Minibinder variants against a cupin domain protein

Target, a cupin domain protein from Bacillota: MIIGHKDDIEFVITQDPSVKGVAMKKIIGAEEGWDDYVMRIVKLEPNGNSFDHKHPWPHINYYIKGKGILTMEGEEFEVKEGGYTFVPAGKQHQWRNESDEVFEFICIVPKEGHQ

Starting binder: GNESEAERKRRRQRLVMRTREALAADSEENYLRFNQRGVDLYMEYLISGDKRKFRRKFIEHFYREAGSLVGFSDAQVEELVEEYTEFFRYIALI

Backbone model:
């Protein structure tokens, strides 16, 4: 059995204008016995953004705090606490936080998406 | 060398910062495009498993875009590649 709290795990942060104010941390993956998937928490500070890219694995997301914008293939969608999204493999995507609050979400990917 | 791991990281980070400053001199968009190509090359590596091809193509990309702007030795380019590889890995996670 694995039990814990997200606040006991430290975020990993980068300082580059391509991805500003973004942090991520792994919560459950192969080390915990979940061999084929990884659950992460992603955090975007106000005015933060993820990289605008695509890759051959999907994202499964549940939004846990605040609100943001998911751009997928050029179309923008508002996402907020209590919402969910599925970003299919191969789709161009980026998250942005244009609010004045922290924006956090759960992100589950197949293991190849967390190497 | 007697260089600590922290000193090595700072030195490699300075190489990345010099590269960014050189590429962004006219427009920040130039640096963003440079990173976009780098991430695309990294994604090809994740799919193929061919790290040697990634390194070769990224070094070529660096020399094409930034080689005349900075005077890095071959050893400095190797360290830059290591630092960018870790950065692209982090980007690829999201």
């Amino acid at each position: 059995m694995i039990i814990g709290h997200k606040d006991d795990i430290e975020f990993v942060i980068t300082q580059d204008p391509s991805v500003k104010g973004v942090a991520m941390k792994k919560i459950i993956g192969a080390e915990e016995g979940w061999d084929d998937y990884v659950m992460r928490i992603v955090k975007l500070e106000p005015n933060g953004n993820s990289f605008d890219h695509k890759h051959p694995w999907p994202h499964i997301n549940y939004y846990i705090k605040g609100k943001g914008i998911l751009t997928m293939e050029g179309e923008e969608f508002e996402v907020k606490e209590g919402g969910y999204t599925f970003v299919p493999a191969g789709k161009q995507h980026q998250w942005r936080n244009e609010s004045d609050e922290v924006f956090e979400f759960i992100c589950i990917v197949p293991k190849e998406g967390h190497q | 060398g007697n260089e600590s791991e922290a000193e090595r990281k700072r030195r490699r980070q300075r190489l990345v910062m010099r590269t960014r400053e050189a590429l962004a001199a006219d427009s920040e968009e130039n640096y963003l495009r440079f990173n976009q190509r780098g991430v695309d090359l990294y994604m090809e590596y994740l799919i193929s498993g061919d790290k040697r091809k990634f390194r070769r193509k990224f070094i070529e990309h660096f020399y094409r875009e930034a080689g005349s702007l900075v005077g890095f030795s071959d050893a400095q380019v190797e360290e830059l590649v290591e630092e960018y590889t870790e950065f692209f890995r982090y980007i690829a996670l999201i």

All structures and binding effects here were computed rather than measured, and only experiments could confirm them.

Step 1. With p.Tyr90Phe, predicted affinity rose over that of the starting design. Tyr90, in binder helix 4, had hydrogen-bonded to the backbone of target Val12 and Val22 while resting against Val12 and Thr14. Phenylalanine gave up those bonds, kept the packing and extended it to Val22, and binder Phe87 gained contact with target Thr14. This largely nonpolar patch apparently suited a plain ring better than one bearing a hydroxyl, which is costly to strip of water. The variant became the parent, the design on which further mutations were made and judged.

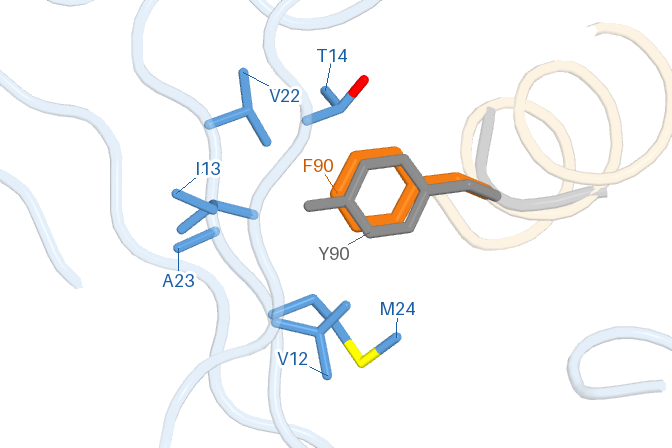
The p.Tyr90Phe site, with the old side chain gray, the new one orange and target residues, including Val12, Thr14 and Val22, blue. In every panel, a dashed line is a polar contact in that particular model; a bond that most other predictions lack is treated as absent in the text.

Step 2. The mutation p.Gln36Leu ranked far worse than the parent. Gln36, in binder helix 2, had lain against target Phe51. Leucine would seem a reasonable partner for an aromatic ring, but the variant could not be placed reliably on the target, leaving no new contacts to explain the loss. Gln36 was retained.

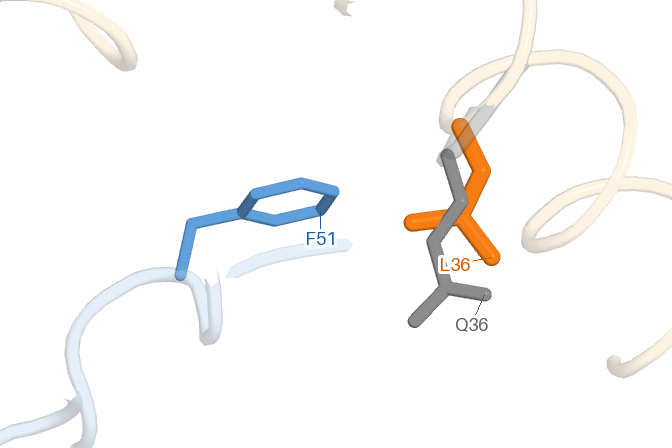
The p.Gln36Leu site beside target Phe51.

Step 3. At the same position, p.Gln36Phe made predicted affinity fall steeply. A ring might in principle have stacked on target Phe51, yet no dependable complex emerged and the parent stood. Since both an aliphatic and an aromatic replacement fared badly, glutamine's polar amide or its slender, flexible shape may have mattered more than added hydrophobic surface.

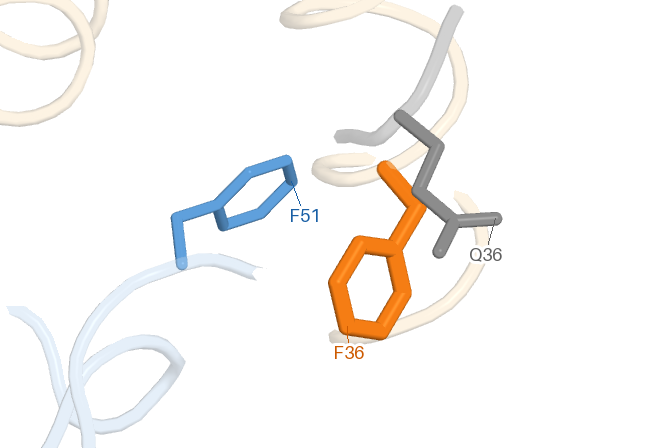
Target Phe51 next to binder mutation p.Gln36Phe.

Step 4. The p.Ala92Pro variant was expected to be a much weaker binder and was set aside. Ala92, in binder helix 4, had only grazed target His53, His55, Trp57 and Gly113; with proline, the binding arrangement became uncertain. Proline lacks a backbone amide hydrogen and restricts the chain, so it may have distorted the end of the helix and displaced the neighboring interface residues.

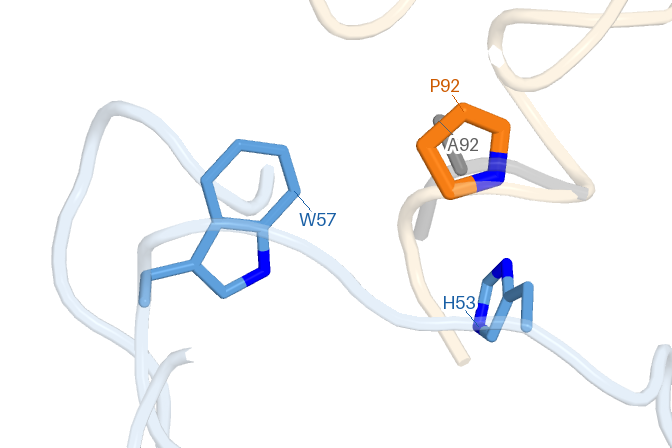
The p.Ala92Pro site with target His53 and Trp57.

Step 5. Predicted affinity fell with p.Leu93Asp. Near the end of binder helix 4, Leu93 had nestled against target Met24 and His114, its backbone hydrogen-bonded to target Arg40. Aspartate preserved these contacts and added a bond to the backbone of target Gln115. However, binder Arg89 lost its own bond to that backbone, and binder Ile94 lost its bond to target His93 while gaining contact with Met24. Partly burying a charge beside methionine probably cost more than the new bond returned. The parent kept Leu93.

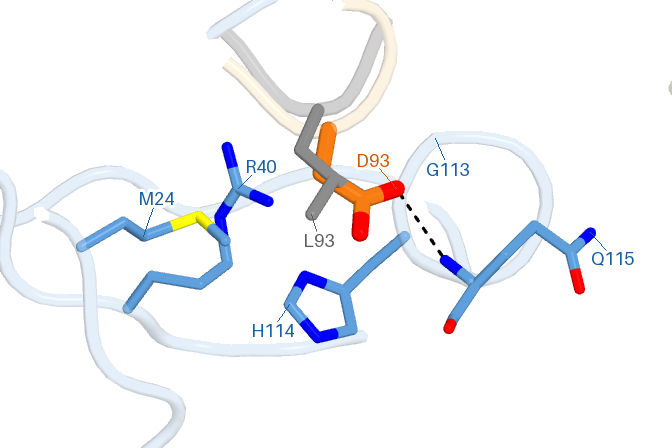
The p.Leu93Asp site among target Met24, Arg40, His114 and Gln115.

Step 6. The pair p.Asn35His + p.Leu93Trp ranked far below the parent and was dropped. Asn35, in binder helix 2, had hydrogen-bonded to target Asp16 and Ser18, while binder Leu93 had met target Met24 and His114. The variant gave no trustworthy bound structure. Histidine could have upset the polar geometry, or tryptophan could have crowded the leucine site, but their effects were not separable.

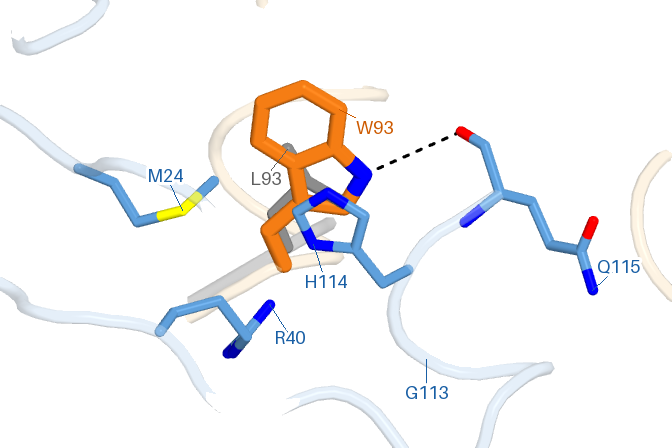
The p.Leu93Trp site with target Met24, Arg40 and His114.

Step 7. With p.Ile91Leu, the design was expected to be a weaker binder. Ile91, in binder helix 4, had contacted target Phe51, and leucine reached both Phe51 and Val19. Elsewhere, binder Phe87 lost target Val19, binder Phe90 lost target Val12, and binder Arg20 traded its contact with target Pro17 for a salt bridge to Asp16. Moving the side chain's branch point seemed enough to disturb the surrounding fit, even at constant size. Ile91 stayed.

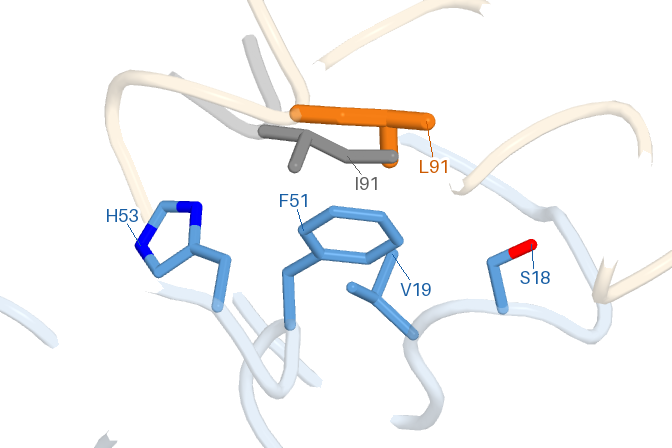
The p.Ile91Leu site near target Ser18, Val19, Phe51 and His53.

Step 8. Combining p.Tyr31Asp + p.Ile94Phe brought a large fall in predicted affinity. Tyr31, in binder helix 2, had both leaned on and hydrogen-bonded to target Asp16. The binder's terminal Ile94 had touched target Trp95, with its backbone bonded to target His59 and His93. No convincing complex was obtained. Repulsion between aspartates and excess bulk at the terminus were both plausible causes, though neither was isolated. The parent was unchanged.

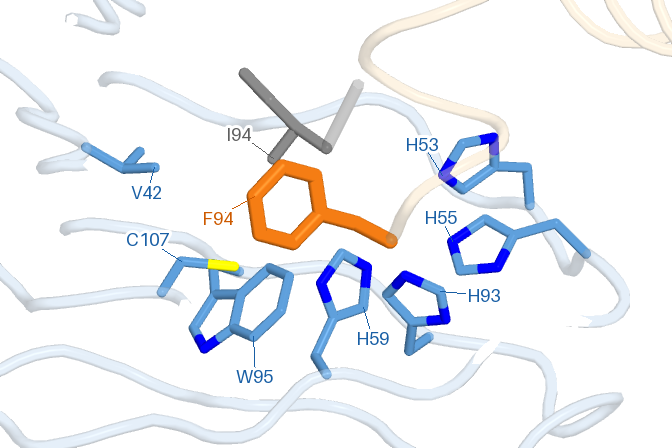
The p.Ile94Phe site, with the variant overlaid on the parent's pose, among target His53, His59, His93 and Trp95.

Step 9. The p.Phe87Tyr variant ranked worse and was not kept. Phe87, in binder helix 4, had covered target Thr14, Asp16 and Val19, whereas tyrosine merely brushed Asp16. Binder Phe90 also lost target Val22, although binder Ile94 gained contact with target Val42 and a backbone bond to target His53. The added hydroxyl may have been hard to accommodate, pushing the ring away from this target loop.

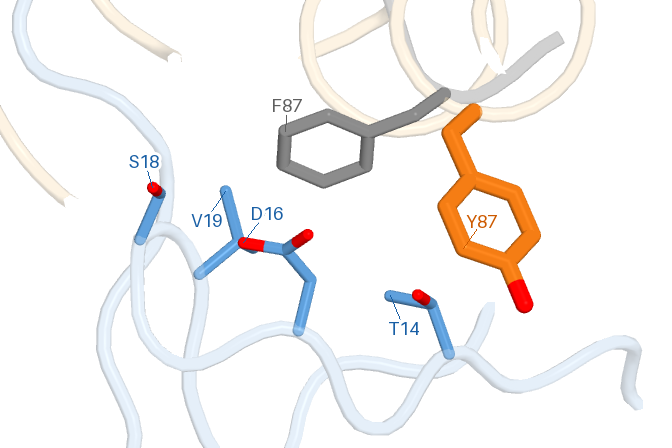
Target Thr14, Asp16, Ser18 and Val19 around binder mutation p.Phe87Tyr.

Step 10. After p.Ile47Thr, predicted affinity fell. Ile47, in binder helix 2, had rested on target Pro56, but threonine made no lasting contact with the target. Farther along the helix, binder Leu32 parted from target Ser18 and binder Asn35 lost its bond to target Asp16, while binder Met17, in helix 1, picked up target Pro17. Either smaller size or greater polarity could have been responsible. The parent stood.

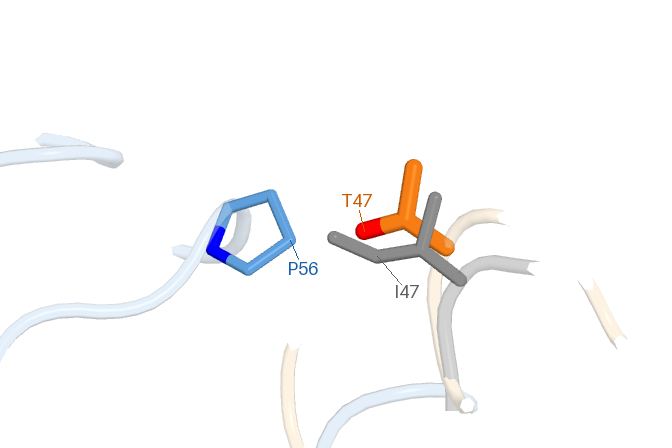
The p.Ile47Thr site with target Pro56.

Step 11. The double mutant p.Phe90Tyr + p.Ile91Met was expected to bind more weakly than the parent. In binder helix 4, Tyr90 recovered its bonds to the backbone of target Val12 and Val22 but no longer packed against Val22. Met91 spread beyond target Phe51 to Asp16, Ser18 and Val19, while binder Phe87 lost target Thr14 and Val19. Tyrosine had already ranked below phenylalanine in step 1, so methionine's own effect remained unclear. Neither mutation was carried forward.

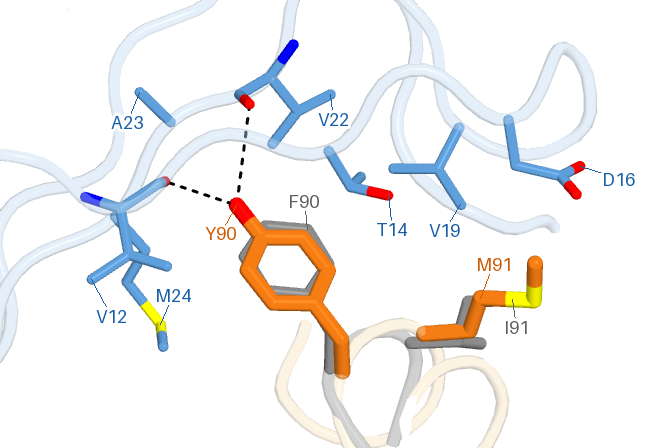
The p.Phe90Tyr + p.Ile91Met sites with target Val12, Thr14, Asp16, Val19 and Val22.

Step 12. Predicted affinity fell sharply with p.Ile94Gln. The binder's last residue had set its side chain against target Trp95 and its backbone against target His59 and His93; with glutamine, no reliable placement was found. Glutamine offers the same backbone groups, which suggested that isoleucine's compact, nonpolar side chain helped seat them for hydrogen bonding. Ile94 was retained.

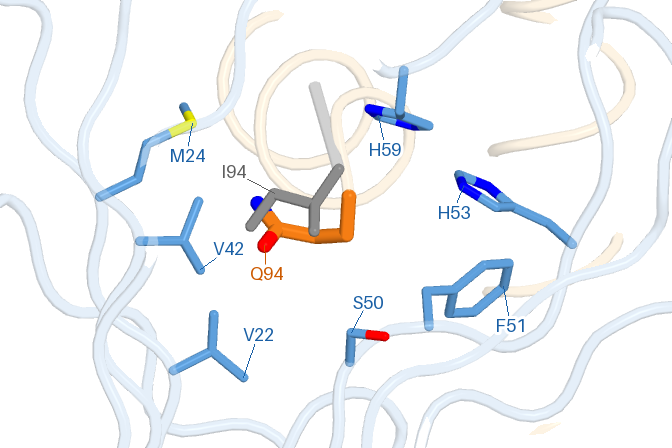
The p.Ile94Gln site among target Met24, Val42, Phe51, His53 and His59.

Step 13. The p.Ile47Val variant ranked about level with the parent, which stayed in place. Like threonine, valine at this helix 2 position lacked isoleucine's steady contact with target Pro56, so that contact appeared dispensable. Valine and threonine are close in size and shape, making threonine's polar hydroxyl the likelier reason for the result in step 10.

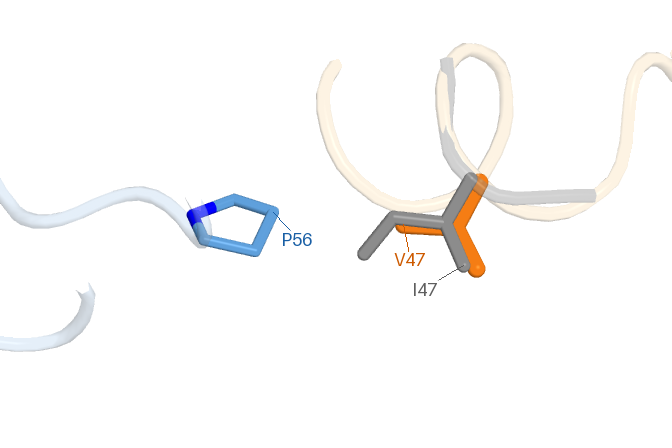
Target Pro56 and binder mutation p.Ile47Val.

Step 14. Introducing p.Met43Gln gave what was expected to be a weaker binder. Met43, in binder helix 2, had lain across target His55 and Trp57. Glutamine instead hydrogen-bonded to the backbone of target Lys54, and binder Leu46 lost contact with target Gln115. The polar bond was apparently a poor exchange for nonpolar cover over the aromatic rings, and the mutation was discarded.

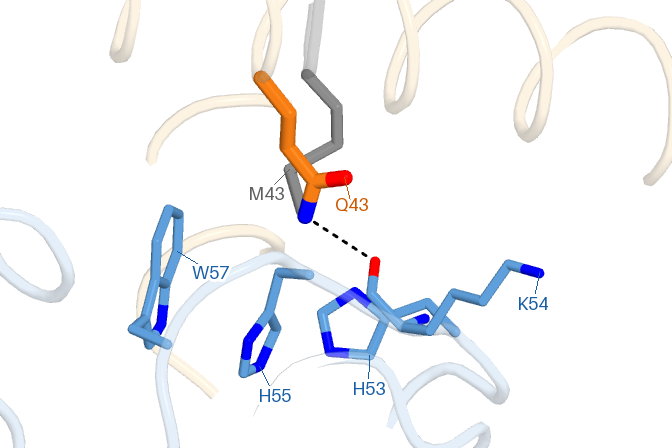
The p.Met43Gln site beside target Lys54, His55 and Trp57.

Step 15. With p.Arg20Tyr, predicted affinity rose, and the variant became the parent. Both side chains, projecting from binder helix 1, contacted target Pro17. After the change, binder Met17 also reached Pro17, binder Gln13 bonded to the backbone of target Gln15, and binder Tyr31 met target Ser18, although binder Leu46 lost target Trp57. Aromatic faces pair well with proline rings, so tyrosine may have settled this target loop more snugly against the binder.

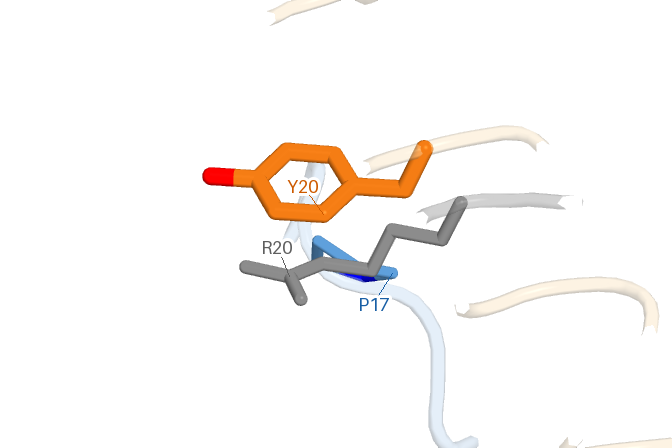
The p.Arg20Tyr site next to target Pro17.

Step 16. Against that parent, p.Tyr20Met + p.Ile91Phe ranked far worse. Binder Tyr20 had sat on target Pro17, and binder Ile91 against target Phe51 and His53; the variant's position on the target was too uncertain to read. Removing the ring at position 20 or crowding one into position 91 could each have contributed. Both mutations were dropped.

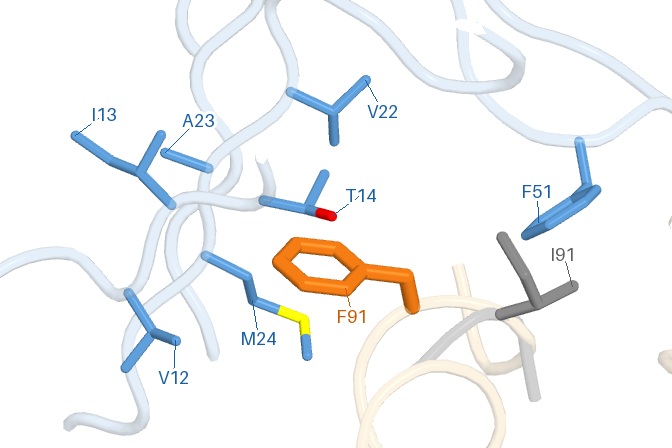
The p.Ile91Phe site with target Val12, Thr14, Val22, Met24 and Phe51.

Step 17. The p.Met43Leu + p.Phe87Val variant was expected to be a stronger binder and replaced the parent. Leu43, in binder helix 2, preserved the contacts with target His55 and Trp57. Val87, in helix 4, kept target Asp16 but gave up Thr14 and Val19, and binder Ile91 now reached Val19. Binder Gln13 lost its bond to target Gln15, and binder Val39 lost target Phe51. The contacts did not readily explain the gain. Leucine's lower flexibility or the room left by valine may have helped, but neither was tested alone.

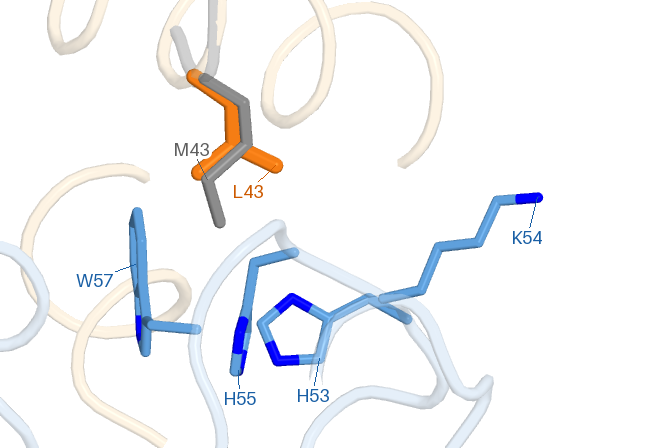
The p.Met43Leu site beside target His53, Lys54, His55 and Trp57.

The best design overall came from step 17. It carried p.Arg20Tyr + p.Met43Leu + p.Phe87Val + p.Tyr90Phe, ranked far better than the start and had a confidently predicted interface.

Final binder: GNESEAERKRRRQRLVMRTYEALAADSEENYLRFNQRGVDLYLEYLISGDKRKFRRKFIEHFYREAGSLVGFSDAQVEELVEEYTEVFRFIALI

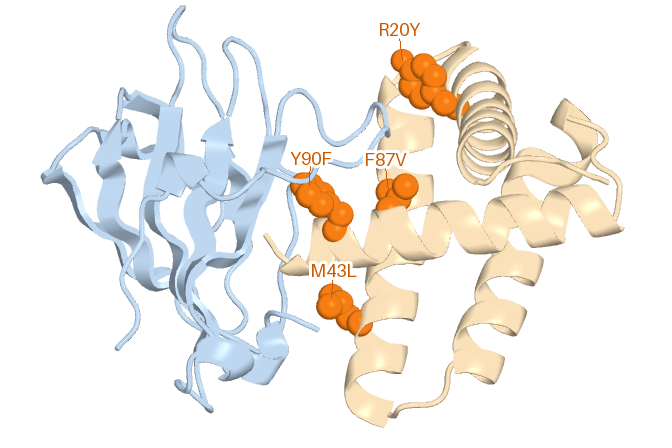
The whole final complex, with the target pale blue, the binder pale orange and side chains that differ from the start as orange spheres.

Overall, the predictions favored closely fitted nonpolar side chains at the binder's C-terminal end: Phe90 on the target patch around Val12 and Val22, Ile91 against target Val19, Phe51 and His53, and Leu93 on target Met24 and His114. Binder Ile94 lay against target Trp95, its backbone bonded to His59 and His93. They also favored an aromatic residue at binder position 20 for target Pro17 and a nonpolar one at 43 for target His55 and Trp57. Binder Tyr31 and Asn35 supplied hydrogen bonds to the target loop bearing Asp16 and Ser18, though neither was varied alone, and binder Gln36 was best left beside target Phe51. Valine was tolerated at binder position 47 and, alongside Leu43, at 87.

On the binder, the predictions argued against hydroxyls at 47, 87 and 90, glutamine at 43 or 94, aspartate at 93, proline at 92, leucine at 91, and leucine or phenylalanine at 36. Where this target offered nonpolar surface, a side chain of matching shape generally ranked above one that added a hydrogen bond.